Scientist: The starting design is a nanobody against a YafQ family toxin from a type II toxin-antitoxin system of Pseudomonas aeruginosa.

Target: MNREAVLHEQFKRELHNEKQAGRDLTKLKQAMQILSQGGVLPFEYCDGPLVSGQGSHTCVVGIGLHLIYKVDVEMGWVVFARLGSSSIFE

Starting design: QVQLVESGGGLVQPRGSLRLSCAASGFTFSTHVVSWYRQAPGKEREMVSTIFVILDLTNYSDSVKGRFTISRDNAKNTVYLHMNSLKPEDTAVYYCNASDESGPPWGQGTQVTVSS

How does it sit?

Colleague: All structures and binding changes here are computed predictions, not laboratory measurements. Numbering is sequential along each chain, without an antibody scheme.

The binder's CDR2 lays Phe52, Ile54, Leu55 and Leu57 across a surface that includes target Ala5, Leu15, Lys29 and Met32. In CDR1, Val33 meets target Leu7, while Ser99 in CDR3 hydrogen-bonds to the backbone of target Ala5.

Scientist: What does F52Y/I54Y do? Phe52 touches target Ala5, Leu7, Met32, Ser36 and Phe80, and Ile54 rests against target Leu15.

Colleague: Predicted affinity is lower. Tyr52 hydrogen-bonds to target Ser36 but loses Leu7 and Phe80, while Tyr54 adds a bond to target His16. The new polar contacts may not repay the lost hydrophobic packing.

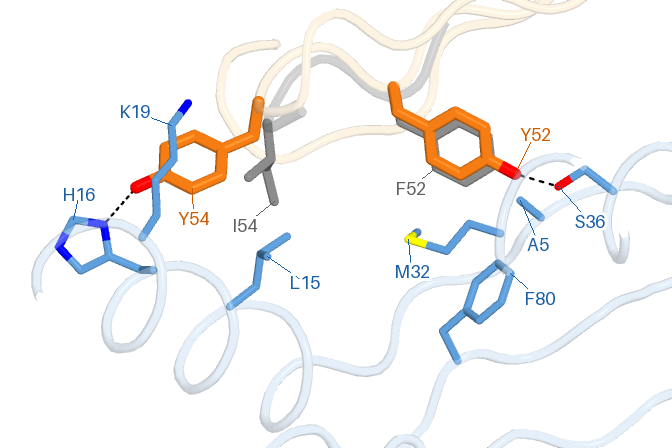
F52Y/I54Y, with old side chains gray, new ones orange and target residues blue, including His16, Ser36 and Phe80. These views use one predicted model apiece and draw its polar contacts as dashes; the discussion ignores those that don't recur across predictions.

Scientist: And N59G/S99R? Asn59 in CDR2 hydrogen-bonds to target Gln33 and Gln37, and Ser99 has that bond to the target backbone.

Colleague: This is predicted to be strongly deleterious. Arg99 forms a salt bridge with target Glu4 and touches Val6, but the backbone bond goes, and Gly59 holds nothing steadily. The lost hydrogen bonds probably outweigh the gains.

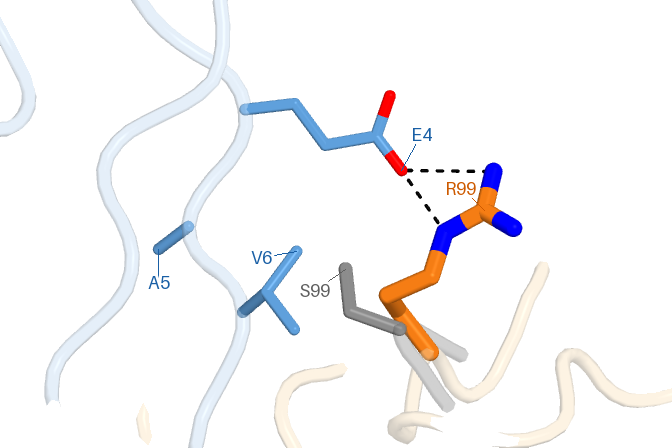
S99R beside target Glu4, Ala5 and Val6.

Scientist: In CDR1, His32 grazes target Lys12 and Val33 contacts target Leu7. What about H32W/V33W?

Colleague: Predicted affinity is far lower, and the binder cannot be placed reliably. Two adjacent tryptophans may be too bulky, though there are no dependable contacts to confirm that.

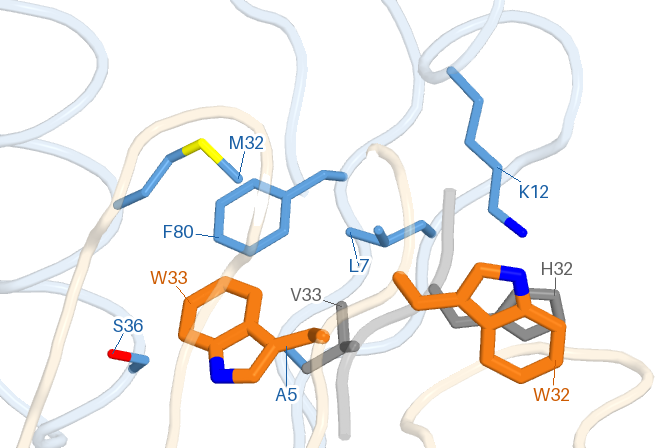
H32W/V33W with target Leu7, Lys12 and Met32.

Scientist: I54T/L57Y/N59R changes CDR2, where Ile54 meets target Leu15, Leu57 lies along target Lys29 and Gln33, and Asn59 bonds to the target glutamines. How does it fare?

Colleague: It is predicted to be very harmful. No trustworthy binding arrangement emerges. Altering hydrophobic packing and hydrogen bonding together may unseat the loop, but no single replacement can be blamed.

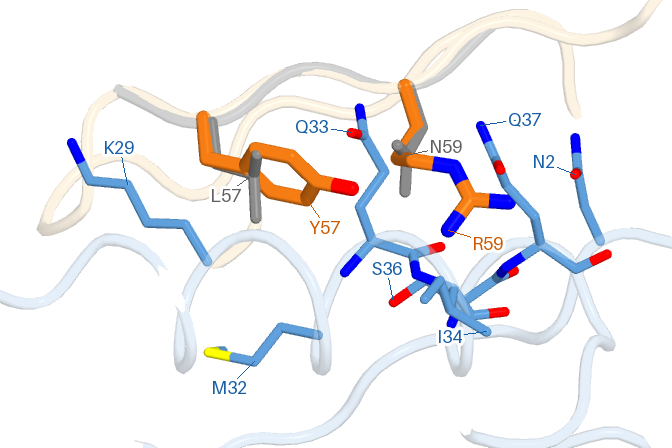
L57Y/N59R laid onto the earlier design's pose, near target Lys29, Gln33 and Gln37.

Scientist: What of T31I/V33N/T58V? Thr31 and Thr58 make backbone hydrogen bonds to target Lys12 and Gln33 respectively, and Val33 sits against target Leu7.

Colleague: Predicted affinity falls sharply, and the binder's position is uncertain. A polar asparagine facing the target's leucine is one plausible cause among the three.

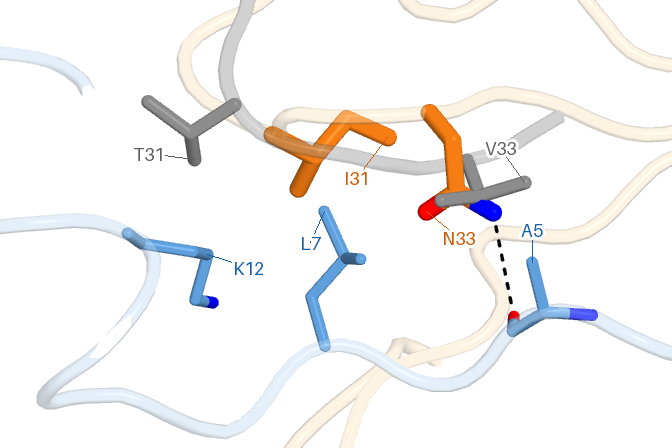
T31I/V33N with target Ala5, Leu7 and Lys12.

Scientist: And T31D/G103R? Thr31 leans on target Lys12, while Gly103 in CDR3 has no lasting contact.

Colleague: This candidate is predicted to be beneficial and becomes the best design so far. Asp31 hydrogen-bonds to target His16, and Arg103 forms a salt bridge with target Glu4. Either could help, since each gives a target side chain a complementary polar partner.

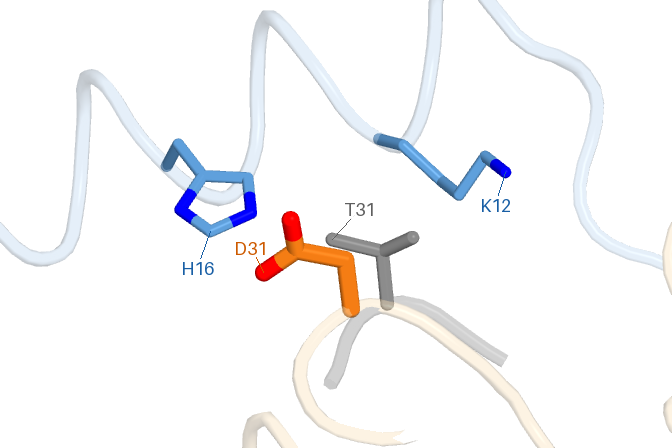
T31D with target Lys12 and His16.

Scientist: From there, what does V33F/R103L do? It replaces the valine against target Leu7 and the arginine paired with target Glu4.

Colleague: Predicted affinity is much lower. Leu103 cannot keep the salt bridge. Phe33 reaches target Ala5 and Met32 as well as Leu7, but binder Phe52 loses target Ala5 and Phe80, and binder Leu55 shifts off target Met32. The added ring may displace its neighbours.

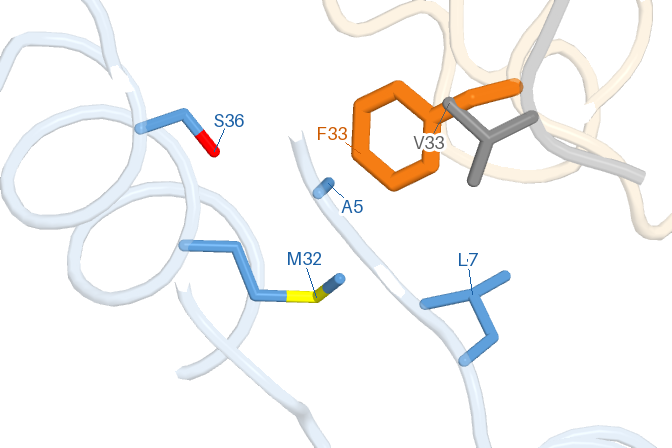
V33F among target Ala5, Leu7 and Met32.

Scientist: Consider I54H/D100V. In the best design so far, Ile54 touches target Leu15, His16 and Lys19, and Asp100 in CDR3 has a salt bridge to target Lys12.

Colleague: The pair is predicted to be deleterious. His54 keeps target Leu15 and a backbone bond to Lys19 but packs less widely. Val100 makes no stable contact, and binder Ser99 loses its backbone bond. Losses in either loop could account for it.

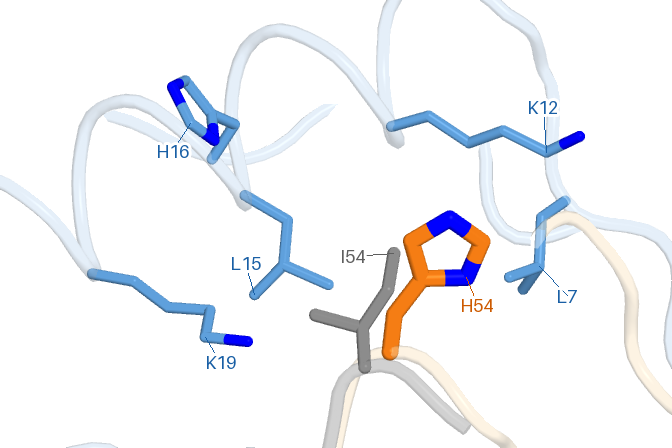
I54H near target Leu15, His16 and Lys19.

Scientist: How about F52Y/S99P? Phe52 now contacts target Ala5, Met32 and Phe80, while Ser99 touches target Glu4 and bonds to Ala5.

Colleague: Predicted affinity drops a long way. Tyr52 again gives up target Phe80 and bonds to Ser36. Pro99 stays against target Glu4 but cannot donate a hydrogen bond. Both candidates with Tyr52 fare poorly, which casts suspicion on its hydroxyl.

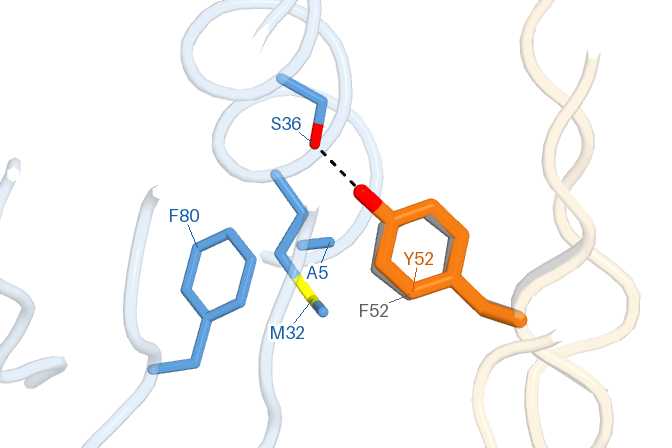
F52Y with target Ala5, Met32, Ser36 and Phe80.

Scientist: And S99P/D100S, changing the serine bonded to target Ala5 and the aspartate paired with target Lys12?

Colleague: That is predicted to be helpful, and both replacements carry forward. Pro99 rests on target Glu4, Ser100 only brushes target Val6, and binder Val33 gains target Ala5. With two polar interactions gone, the contacts hardly explain the gain. Proline may stiffen CDR3 usefully.

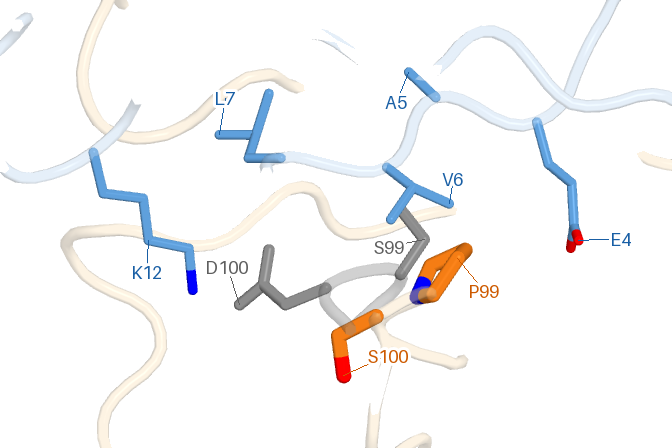
S99P/D100S with target Glu4, Ala5, Val6 and Lys12.

Scientist: What happens with L57E/P99T? Leu57 lies against target Lys29 and Gln33, and Pro99 against target Glu4.

Colleague: It is predicted to be highly deleterious. Thr99 restores the bond to the backbone of target Ala5, but Glu57 loses target Gln33 and forms no salt bridge with Lys29. Binder Val33, Phe52 and Leu55 also shed contacts. A charge at position 57, or a looser CDR3, may disturb the wider fit.

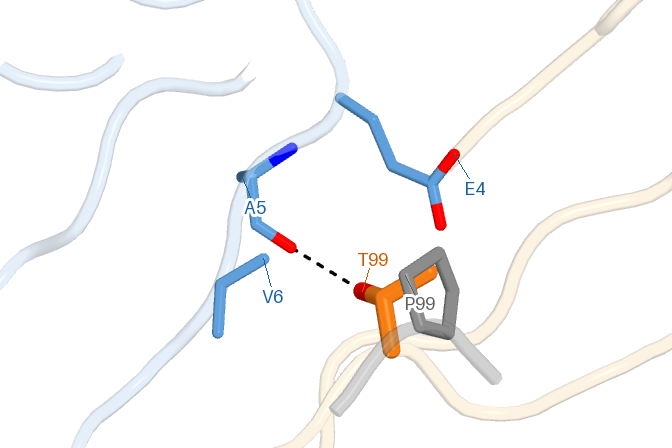
P99T beside target Glu4, Ala5 and Val6.

Scientist: And V33L/E101D? Val33 touches target Ala5 and Leu7, and Glu101 in CDR3 skims target Val6 and His8.

Colleague: Predicted affinity is far lower. Leu33 keeps the same partners. Asp101 bonds to target His8 and the Glu9 backbone, but sits near Glu9's negative charge, while binder Asn59 loses its bond to target Gln33. Repulsion or extra bulk at position 33 could outweigh the added contacts.

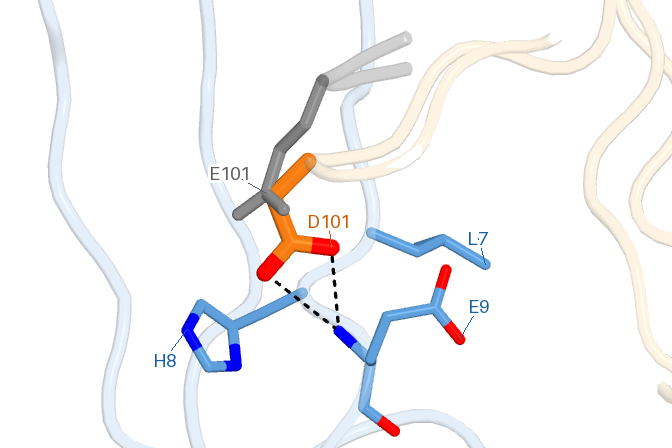
E101D with target Leu7, His8 and Glu9.

Scientist: What about H32K/R103G? His32 lightly contacts target Lys12, and Arg103 pairs with target Glu4.

Colleague: This candidate is predicted to be harmful. Lys32 puts a positive charge near target Lys12, and Gly103 gives up the salt bridge. Binder Asp31 now pairs with that target lysine but also approaches Glu9, so the charge balance probably worsens overall.

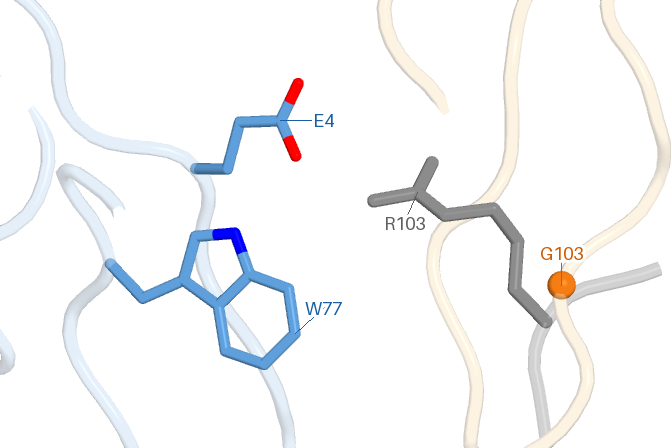
R103G with target Glu4 and Trp77.

Scientist: How does D31F/L55E/S100L fare? Here Asp31 just grazes target Leu7 and Lys12, and Ser100 target Val6. Leu55 nestles among target Leu15, Lys29 and Met32.

Colleague: Predicted affinity is much lower, with no reliable placement of the binder. Putting a glutamate into Leu55's largely hydrophobic site is a likely cost, though the other replacements may contribute.

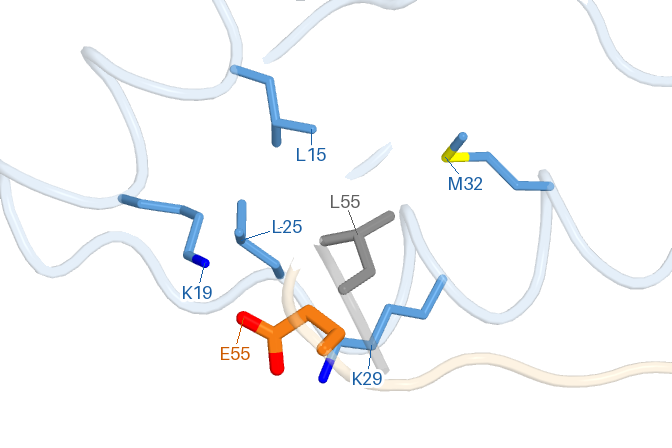
L55E laid onto the earlier design's pose, among target Leu15, Lys29 and Met32.

Scientist: And I54Q/S100F/R103N? Ile54 meets target Leu15, Ser100 brushes target Val6, and Arg103 bridges to target Glu4.

Colleague: The combination is predicted to be very harmful. Gln54 still touches target Leu15 and bonds through its backbone to Lys19, but neither Phe100 nor Asn103 finds a steady partner. The missing salt bridge is a plausible contributor.

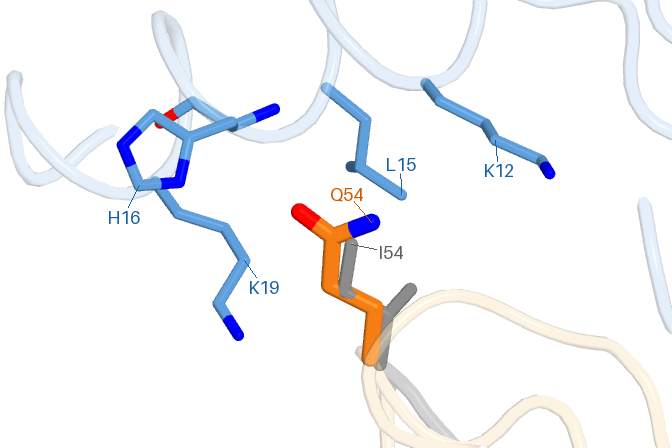
I54Q near target Leu15, His16 and Lys19.

Scientist: What does V33T/R103E do, given Val33's contact with target Ala5 and Leu7 and Arg103's with target Glu4?

Colleague: It lowers predicted affinity greatly. Thr33 scarcely reaches either partner, and Glu103 faces target Glu4 with the same charge. Weaker packing and a switch from attraction to repulsion probably both count.

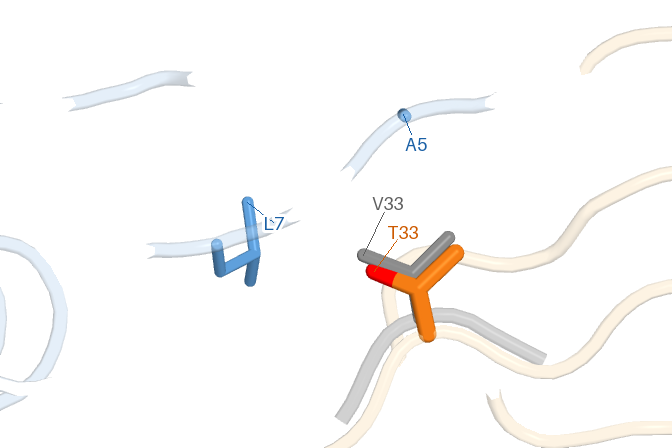
V33T beside target Ala5 and Leu7.

Scientist: And F29I/F52I/E101P? Phe29 in CDR1 has no regular target contact, Phe52 touches target Ala5, Met32, Ser36 and Phe80, and Glu101 skims target Val6 and His8.

Colleague: Predicted affinity is higher, so all three are kept. Ile29 stays out of the interface, Ile52 retains only target Ala5, and binder Leu57 gains target Met32. Pro101 settles against target Val6. CDR2 may repack favorably, or proline may steady CDR3 while removing an acid near target Glu9, but the effects cannot be separated.

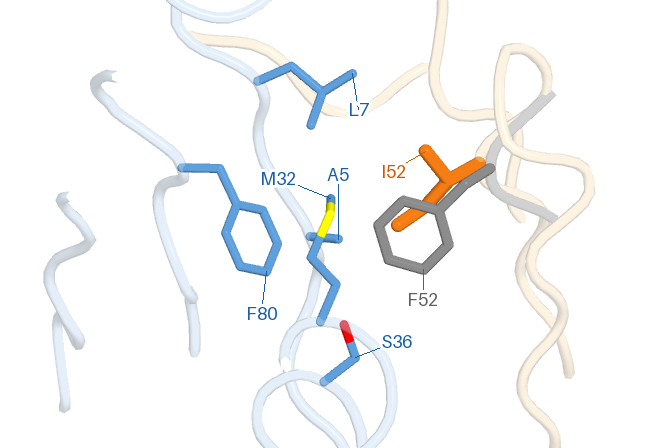
F52I with target Ala5, Met32, Ser36 and Phe80.

Scientist: Which design is best overall?

Colleague: That one, carrying F29I/T31D/F52I/S99P/D100S/E101P/G103R. Its predicted affinity is far higher than the starting design's, and its interface is modelled with confidence.

Final design: QVQLVESGGGLVQPRGSLRLSCAASGFTISDHVVSWYRQAPGKEREMVSTIIVILDLTNYSDSVKGRFTISRDNAKNTVYLHMNSLKPEDTAVYYCNAPSPSRPPWGQGTQVTVSS

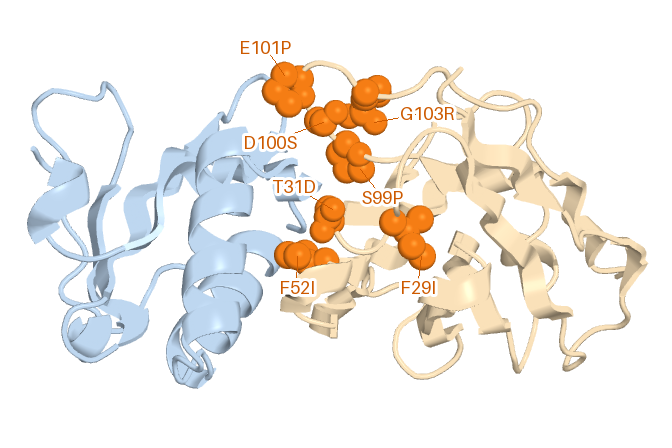
The whole final complex, with the target pale blue, the binder pale orange and side chains that differ from the start as orange spheres.

Scientist: So what does this target want from a binder?

Colleague: The predictions favor an aliphatic CDR2, with Ile52 on target Ala5, and Ile54, Leu55 and Leu57 covering target Leu15, Lys29 and Met32. Beside them, binder Thr58 and Asn59 hydrogen-bond to target Gln33 and Gln37. In CDR1 they favor a small hydrophobic Val33 against target Ala5 and Leu7, with Asp31 bonding to target His16. In CDR3 they favor Pro99 and Pro101 along the target strand, and a positive Arg103 for target Glu4, which the binder's framework Tyr37 and Met47 also contact.

They disfavor bulkier or polar residues at binder position 33, tyrosine at 52, acids at 55 or 57, like charges near target Glu4, Glu9 or Lys12, and giving up binder Ile54, Asn59 or Arg103. Because the replacements come in groups, each of these preferences is an inference.